# Changing a minibinder against an Actinomycetes antitoxin

Our target is an antitoxin from Actinomycetes.

Target sequence: MSTLPLAEVRANLSKLIEQAVRTHERIEVTRQGRRAAVILSAEDFDSIMETLAILSDQQLLRELRDAEAEADNGETYSLDEVTEEMRAAGRLPR

Starting minibinder: VSARARARFRRSAARRAARRERRRGEEIDPEDQRISPTLYRLATNAYEELRARGFDEEAEVVNRALLHPPDLKEAVRDAYAFLREDDEEER

Predicted starting complex, target first:
């Protein structure tokens, strides 16, 4: 996700929308150094909303928030550790 | 599972691939390459369940997402939605 201050977003809005539509990258807008808004393509928004409507399971949503908290606290595996575990399990992608 | 569910899963995977292509050549933040233990467990469970149901292509999509951590949460969310829709067809 690209993070840009509001003034830069205002100056480049058309270009940033074209970028979001083409690349599916989201744009985080900051105001006075704080997260204020997120811009994403309408197609990506609809896809997220459809996925959330399918997921009515509150337990999964809680676990996804727990994963975010783990990352915020630095309680994480490295990519090398995950890759080694996957290799040991016979799961290495080709 | 329905053709609609497969199409949604493939479109989402294609969007993640487009993001990875855009990021090619950008400097990688080492902190973006770390994976929460809970997210790893959720991804592994989804992979195993997709394989058990015969959705090998979809399971491989989940495994590839583990190699690209910034998009992993979205991939896990999409995999569980796919499994949920498959469950509802077999009720």
């Amino acid at each position: 996700m690209s993070t840009l201050p509001l003034a830069e977003v205002r100056a480049n809005l058309s270009k940033l929308i074209e970028q979001a539509v083409r690349t599916h990258e989201r744009i985080e807008v900051t105001r006075q150094g704080r997260r204020a808004a997120v811009i994403l393509s309408a197609e990506d928004f609809d896809s997220i909303m459809e996925t959330l409507a399918i997921l009515s399971d509150q337990q999964l949503l809680r676990e996804l928030r727990d994963a975010e908290a783990e990352a915020d606290n630095g309680e994480t595996y490295s990519l090398d550790e995950v890759t080694e575990e996957m290799r040991a399990a016979g799961r290495l992608p080709r | 599972v329905s053709a609609r569910a497969r199409a949604r899963f493939r479109r989402s995977a294609a969007r993640r691939a487009a993001r990875r292509e855009r990021r090619r050549g950008e400097e990688i933040d080492p902190e973006d390459q770390r994976i929460s233990p809970t997210l790893y467990r959720l991804a592994t469970n989804a992979y195993e369940e997709l394989r058990a149901r015969g959705f090998d292509e979809e399971a491989e999509v989940v495994n590839r997402a583990l190699l690209h951590p910034p998009d992993l949460k979205e991939a896990v969310r999409d995999a569980y939605a796919f499994l949920r829709e498959d469950d509802e067809e077999e009720r």

All structures and binding effects here are computed, and only experiments could confirm them.

## 1. L42E

We begin with L42E, which is predicted to destabilize the complex. In the binder's second helix, L42 rests against the target's L60 and E63. With glutamate there, no reliable binding arrangement emerges, plausibly because a negative charge suits neither a greasy neighbor nor an acidic one. We keep the starting design as the parent sequence.

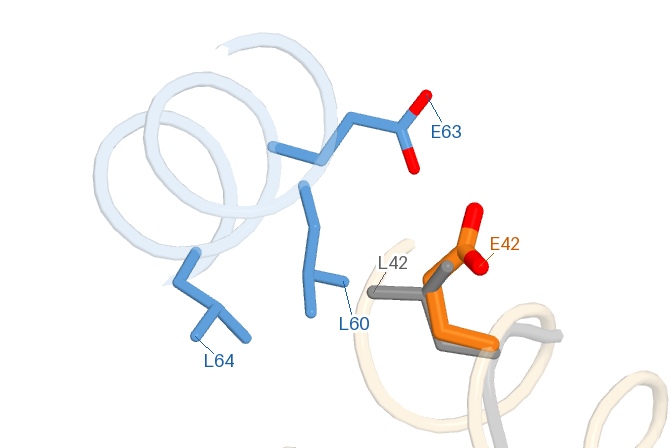
L42E beside target L60, E63 and L64, with the old side chain gray, the new one orange and target residues blue. In every panel, a dashed line is a polar contact in that particular model; a bond that most other predictions lack is treated as absent in the text.

## 2. R34Q

With R34Q, predicted affinity is essentially unchanged. This binder loop arginine hydrogen-bonds to the target's T76, including its backbone, and touches S78. Glutamine gives up the backbone bond and the S78 contact but still bonds to T76, which seems sufficient. We retain arginine.

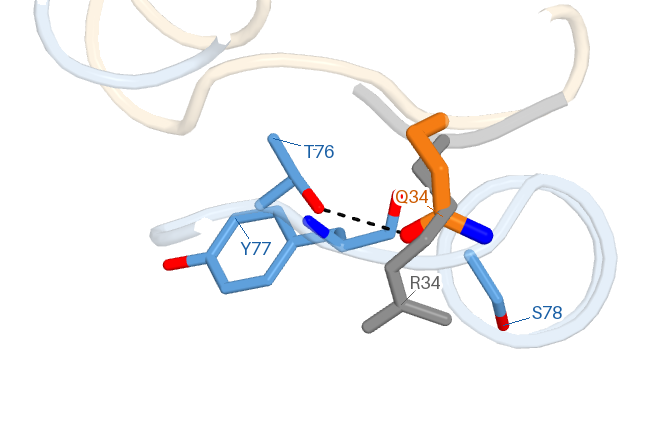
R34Q with target T76, Y77 and S78.

## 3. R84H

R84H leaves the modelled interaction about as strong as before. In the binder's fourth helix, histidine preserves arginine's contact with target I54 and trades a hydrogen bond to S56 for one to the I54 backbone. Binder D78 also bonds to target T51. The exchange looks even, and we pass it over.

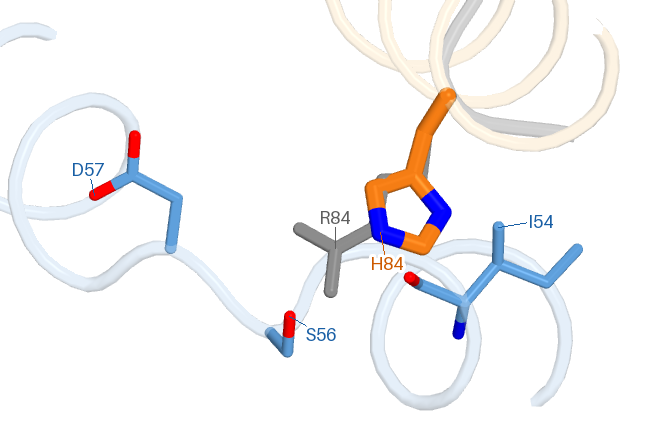
R84H with target I54, S56 and D57.

## 4. S12R

The S12R mutant is expected to be a stronger binder. Neither residue at this first-helix position holds a lasting contact with the target, and binder R8 and R15 actually lose contacts with target E50 and H24, respectively. Extra positive charge might suit this acidic target, but the contacts do not explain the gain. This mutant becomes the parent sequence.

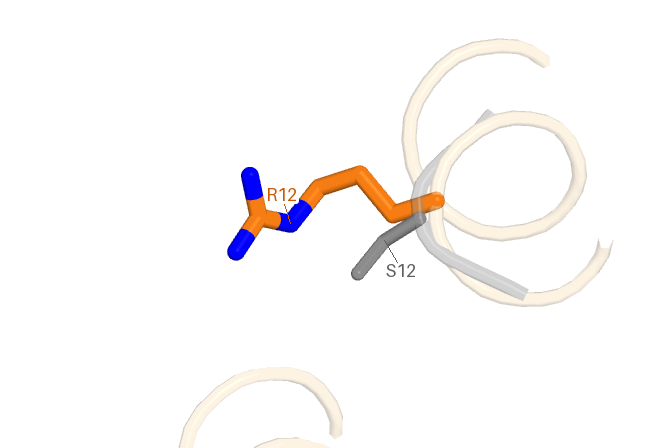
S12R, with the old binder overlaid on the new pose and no target residue near enough to show.

## 5. P37Y

P37Y makes little difference to predicted affinity. At the start of the binder's second helix, proline sits against target E70 and Y77. Tyrosine keeps Y77, spreads onto E75 and T76, and uses its backbone to hydrogen-bond with E70 and E75. These contacts may simply make up for losing the rigid ring. Proline stays.

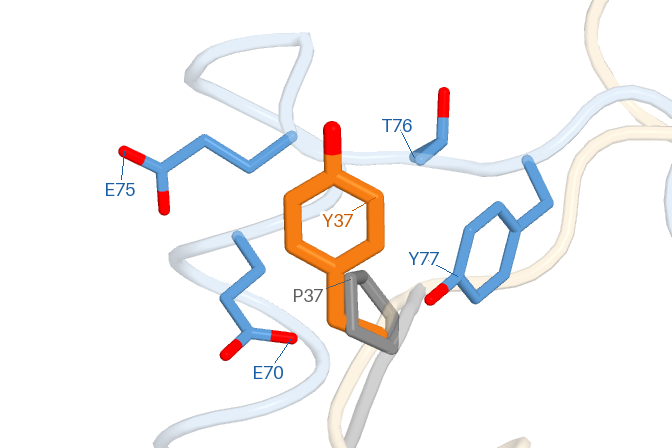
P37Y with target E70, E75, T76 and Y77.

## 6. L67K

For L67K, the modelled interaction gets weaker. Leucine in the binder's third helix meets target L92, whereas lysine finds no steady partner. The binder shifts, and its I35, P37 and Y40 lose contacts, though others form. A charge probably suits this nonpolar spot poorly, and we drop the change.

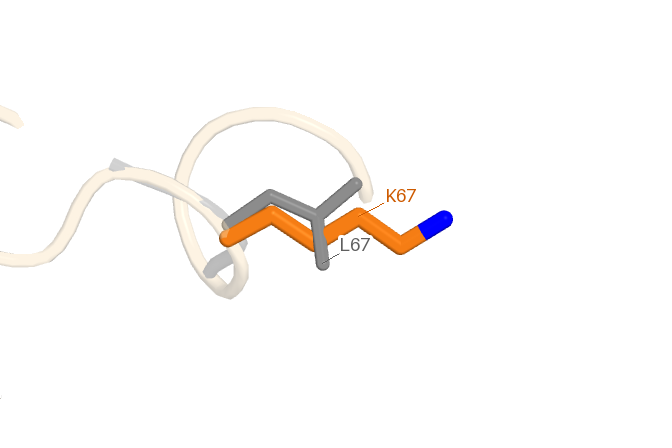
L67K, with the old binder overlaid on the new pose and no target residue within drawing range.

## 7. T44H

T44H is predicted to leave the complex about as stable. Threonine in the binder's second helix both touches and hydrogen-bonds to target R91, while histidine keeps only the bond. Elsewhere, contacts with target L60 and L92 give way to ones with E50 and I54, perhaps balancing out. The parent sequence stands.

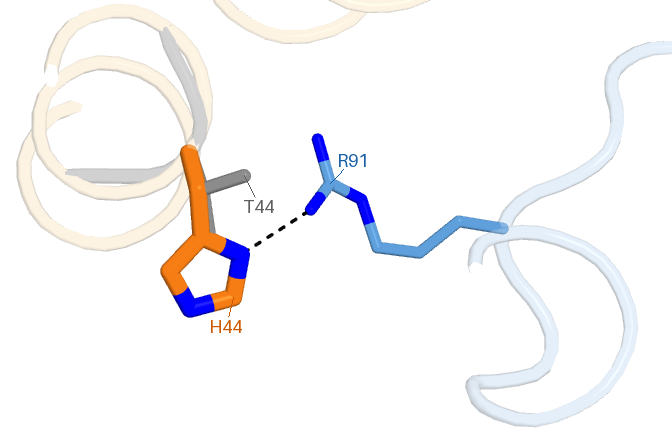
T44H near target R91, with the old binder overlaid on the new pose.

## 8. L42P

L42P is predicted to destabilize the complex severely. Where the binder's leucine met target L60 and E63, proline offers less reach and lacks the backbone NH that a helix relies on. As with glutamate, the model finds no convincing way to dock the binder, so leucine remains.

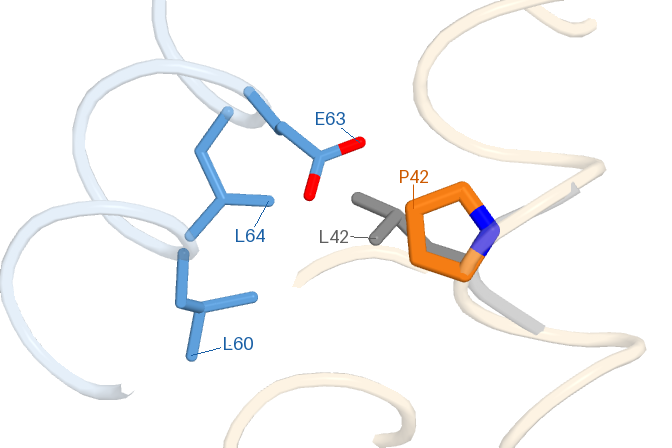
L42P placed on the earlier design's pose, beside target L60, E63 and L64.

## 9. I28V+L66P+R77I

With I28V+L66P+R77I, predicted affinity increases. Binder loop position 28 stays clear of the target, and proline in the third helix inherits leucine's contact with target M86. In the fourth helix, isoleucine settles against target L64, a nonpolar partner that arginine only grazed.

The binder also shifts, bringing its I35, L39 and Y40 against target L79, A67 and M86, respectively, while some other contacts lapse. We cannot credit any single change, and we carry all three into the parent sequence.

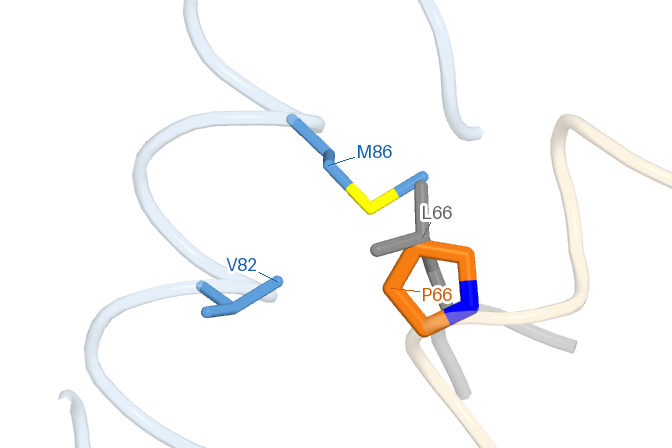
L66P near target V82 and M86, with the old binder overlaid on the new pose.

## 10. Y40F

Y40F is expected to give a weaker binder. Both rings, projecting from the binder's second helix, touch target Y77, V82, E85 and M86, although neighboring binder L39 loses target A67. Tyrosine's hydroxyl may suit the partly polar surroundings, but no lost hydrogen bond accounts for the result. We keep tyrosine.

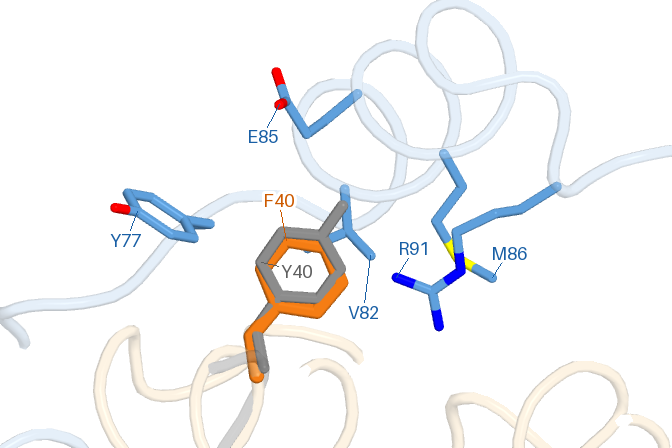
Y40F among target Y77, V82, E85, M86 and R91.

## 11. R8N

Predicted affinity decreases sharply with R8N. In the current parent sequence, this first-helix arginine again forms a salt bridge with target E50. The shorter, neutral asparagine hydrogen-bonds to target D46 instead. Nearby binder arginines pick up salt bridges, but binder I35, L39 and P66 lose nonpolar contacts, so the cost may lie partly far from the change. R8 stays.

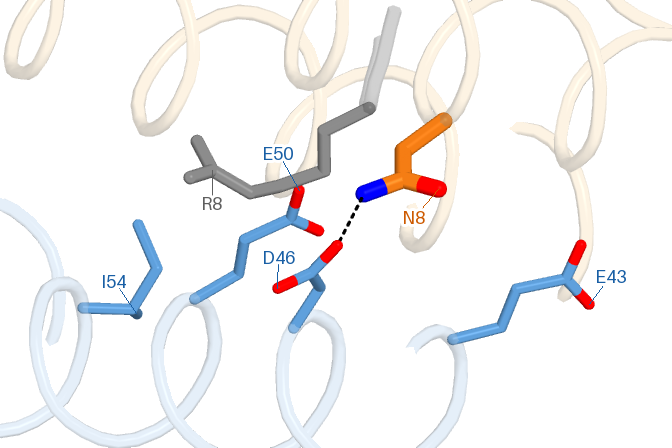
R8N with target E43, D46, E50 and I54.

## 12. R22N+Y40W+E85K

The modelled interaction gets weaker with R22N+Y40W+E85K. In the binder's first helix, R22N removes a hydrogen bond to the target's T23 backbone, and in the fourth, E85K removes a contact with target I54. Tryptophan keeps tyrosine's neighbors and adds a hydrogen bond to target E85. The losses may outweigh that gain, but we cannot separate the changes, and we adopt none.

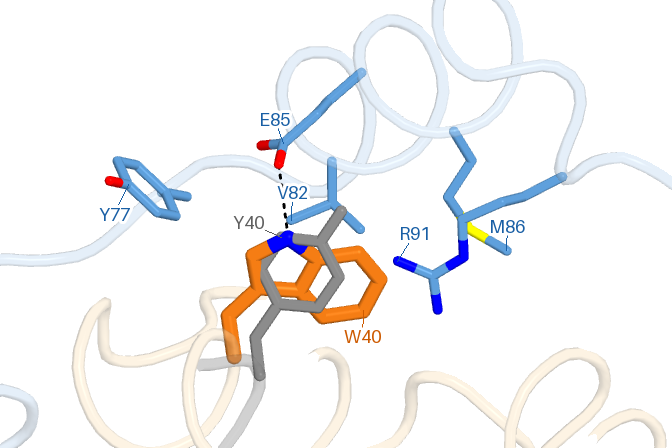
Y40W among target Y77, V82, E85, M86 and R91.

## 13. Q33F+D78V+A81I

Q33F+D78V+A81I is expected to bind about as well as the parent sequence. The binder's loop loses its backbone hydrogen bond to target L79, which phenylalanine merely brushes. In the fourth helix, valine gives up a marginal contact with target T51, and isoleucine meets target E50 and A53 where alanine met I54. New salt bridges from binder R11 and R12 may offset the losses. We set this mutant aside.

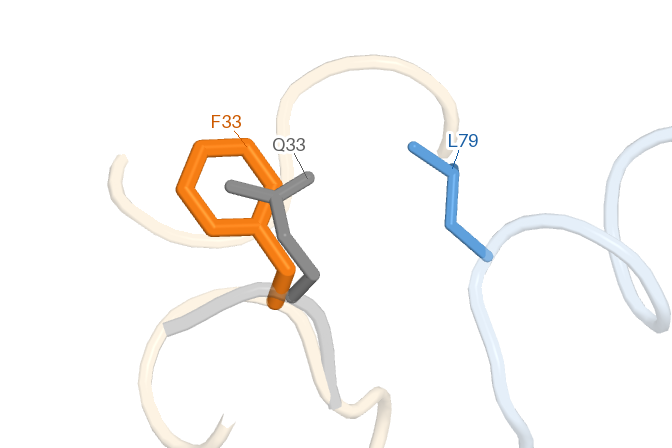
Q33F beside target L79.

## 14. R8N+P37V+L67M

R8N+P37V+L67M is predicted to destabilize the complex. The binder again loses R8's salt bridge to target E50. Valine keeps target Y77 but swaps proline's snug contact with E70 for a backbone hydrogen bond, while methionine holds target L92 and adds T83. R8N was costly alone and could account for the decline, leaving the other changes unresolved. We take none forward.

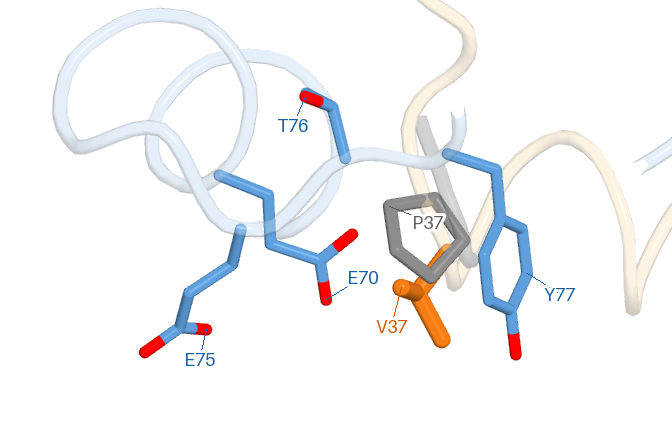
P37V with target E70, E75, T76 and Y77.

## 15. A81R

A81R is predicted to stabilize the complex. Alanine in the binder's fourth helix touched target I54, yet arginine has no persistent partner. Nearby, binder R84 lets go of target S56 and lies against D57. That rearrangement or the added positive charge may help, though the contacts leave the cause open. This becomes the parent sequence.

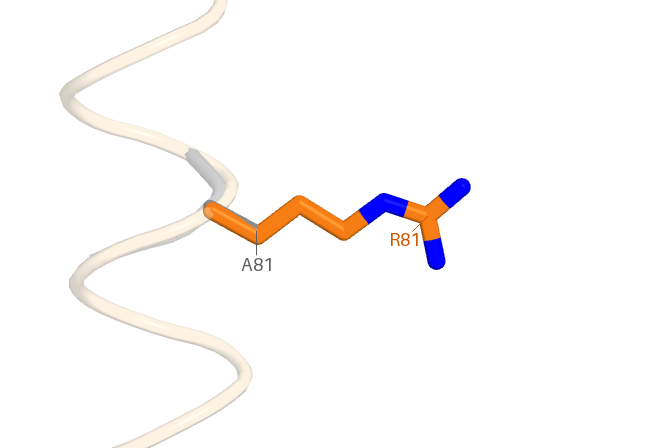
A81R, with the old binder overlaid on the new pose and no target residue close enough to show.

## 16. N63Q

With N63Q, predicted affinity decreases. Asparagine in the binder's third helix hydrogen-bonds to both the backbone and the side chain of target R91. Glutamine still bonds to that residue, but in a different pattern, and binder R84 loses target A53. The longer side chain may fit less neatly, so we retain asparagine.

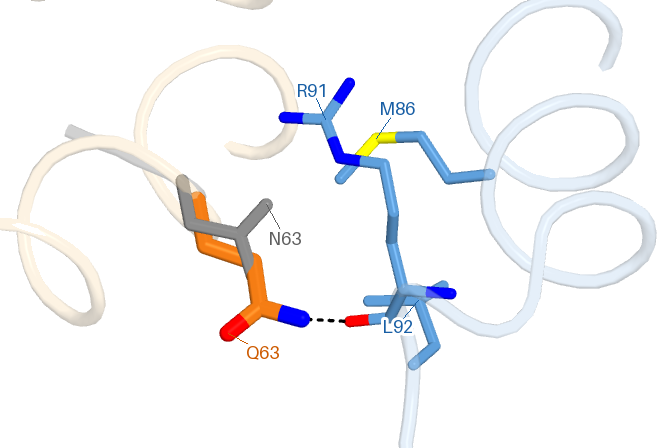
N63Q with target M86, R91 and L92.

## 17. L67A

The L67A mutant is expected to be a weaker binder. The binder's leucine now rests against target T83 and L92, while alanine reaches neither and only skims L79. Taken with the lysine result, this suggests that the site needs a side chain that is both sizable and nonpolar. Leucine stays.

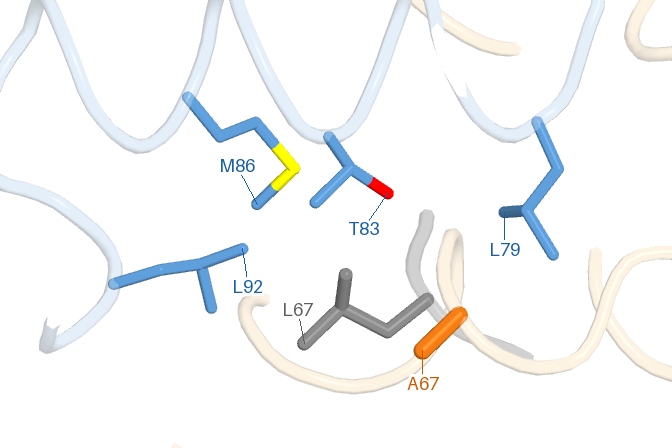
L67A with target L79, T83, M86 and L92.

## 18. Q33S+T38L+R64Y

For Q33S+T38L+R64Y, the modelled interaction gets much weaker. Serine preserves the binder loop's backbone bond to target L79, and tyrosine in the third helix gains contact with target L92 and P93. In the second helix, leucine reaches target D66 but cannot make threonine's side-chain hydrogen bond to E70.

Binder P37 also loses target E70, R41 its salt bridge to E63, and L67 its contact with L92. T38L is a plausible culprit, though it is never tested alone. We keep the parent sequence.

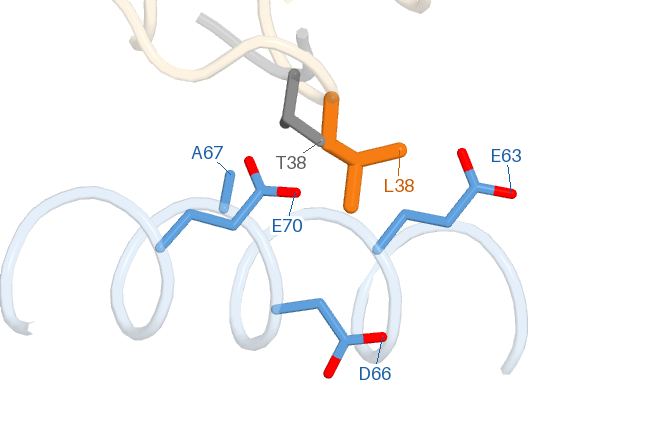
T38L with target E63, D66, A67 and E70.

## 19. P37A

P37A brings a large decrease in predicted affinity. The binder's alanine still touches target Y77 but loses E70. Since tyrosine was tolerated here, proline is not indispensable. Alanine may fall short because it supplies neither proline's rigidity nor tyrosine's broad contact, and we keep proline.

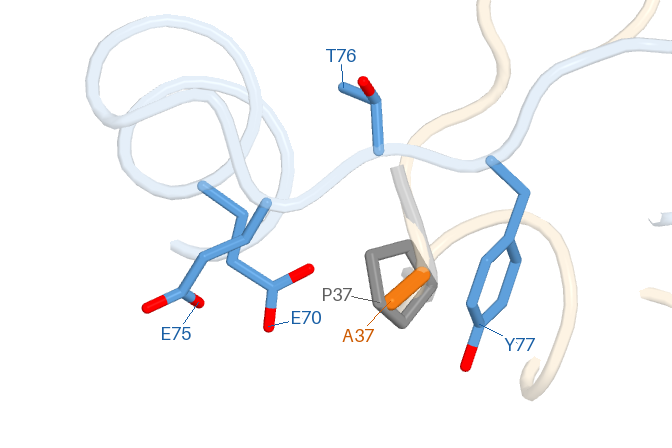
P37A with target E70, E75, T76 and Y77.

## What the predictions favor

The best design is the mutant from section 15, which carries S12R+I28V+L66P+R77I+A81R. Its interface is modelled with confidence, and it is expected to be a much stronger binder than the starting design.

Final sequence: VSARARARFRRRAARRAARRERRRGEEVDPEDQRISPTLYRLATNAYEELRARGFDEEAEVVNRAPLHPPDLKEAVIDAYRFLREDDEEER

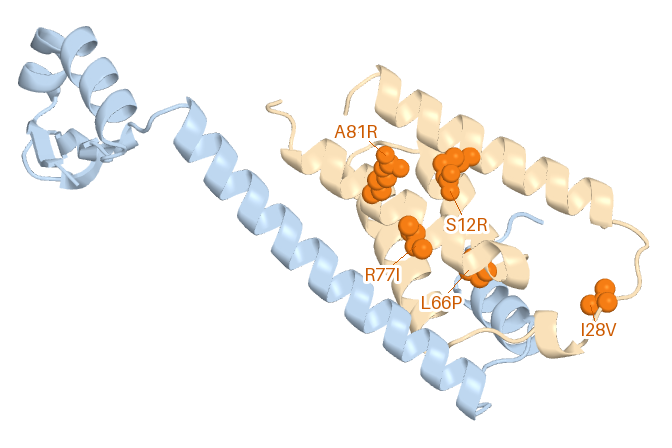
The final complex, with the target pale blue, the binder pale orange and side chains that differ from the start as orange spheres.

The predictions favor a binder whose loop, at Q33 and I35, pairs backbone to backbone with target L79 and Y77. The helix that follows carries much of the interface. Binder position 37 does well with proline or tyrosine, and position 40 with tyrosine against target Y77, V82, E85 and M86. Leucine is preferred at 42, while binder S36 and T38 offer hydroxyls to target E70 and R41 pairs with target E63.

Further along, the models favor a short amide at binder 63 for target R91 and a sizable nonpolar residue at 67 for target T83 and L92. Binder P66 and I77 cover target M86 and L64, though their separate contributions are unknown. Arginines at binder 8, 12 and 81 are favored even without steady contacts in the final model, perhaps because the target is acidic.

The changes they argue against are glutamate or proline at binder 42, alanine at 37, lysine or alanine at 67, phenylalanine at 40, glutamine at 63 and asparagine at 8.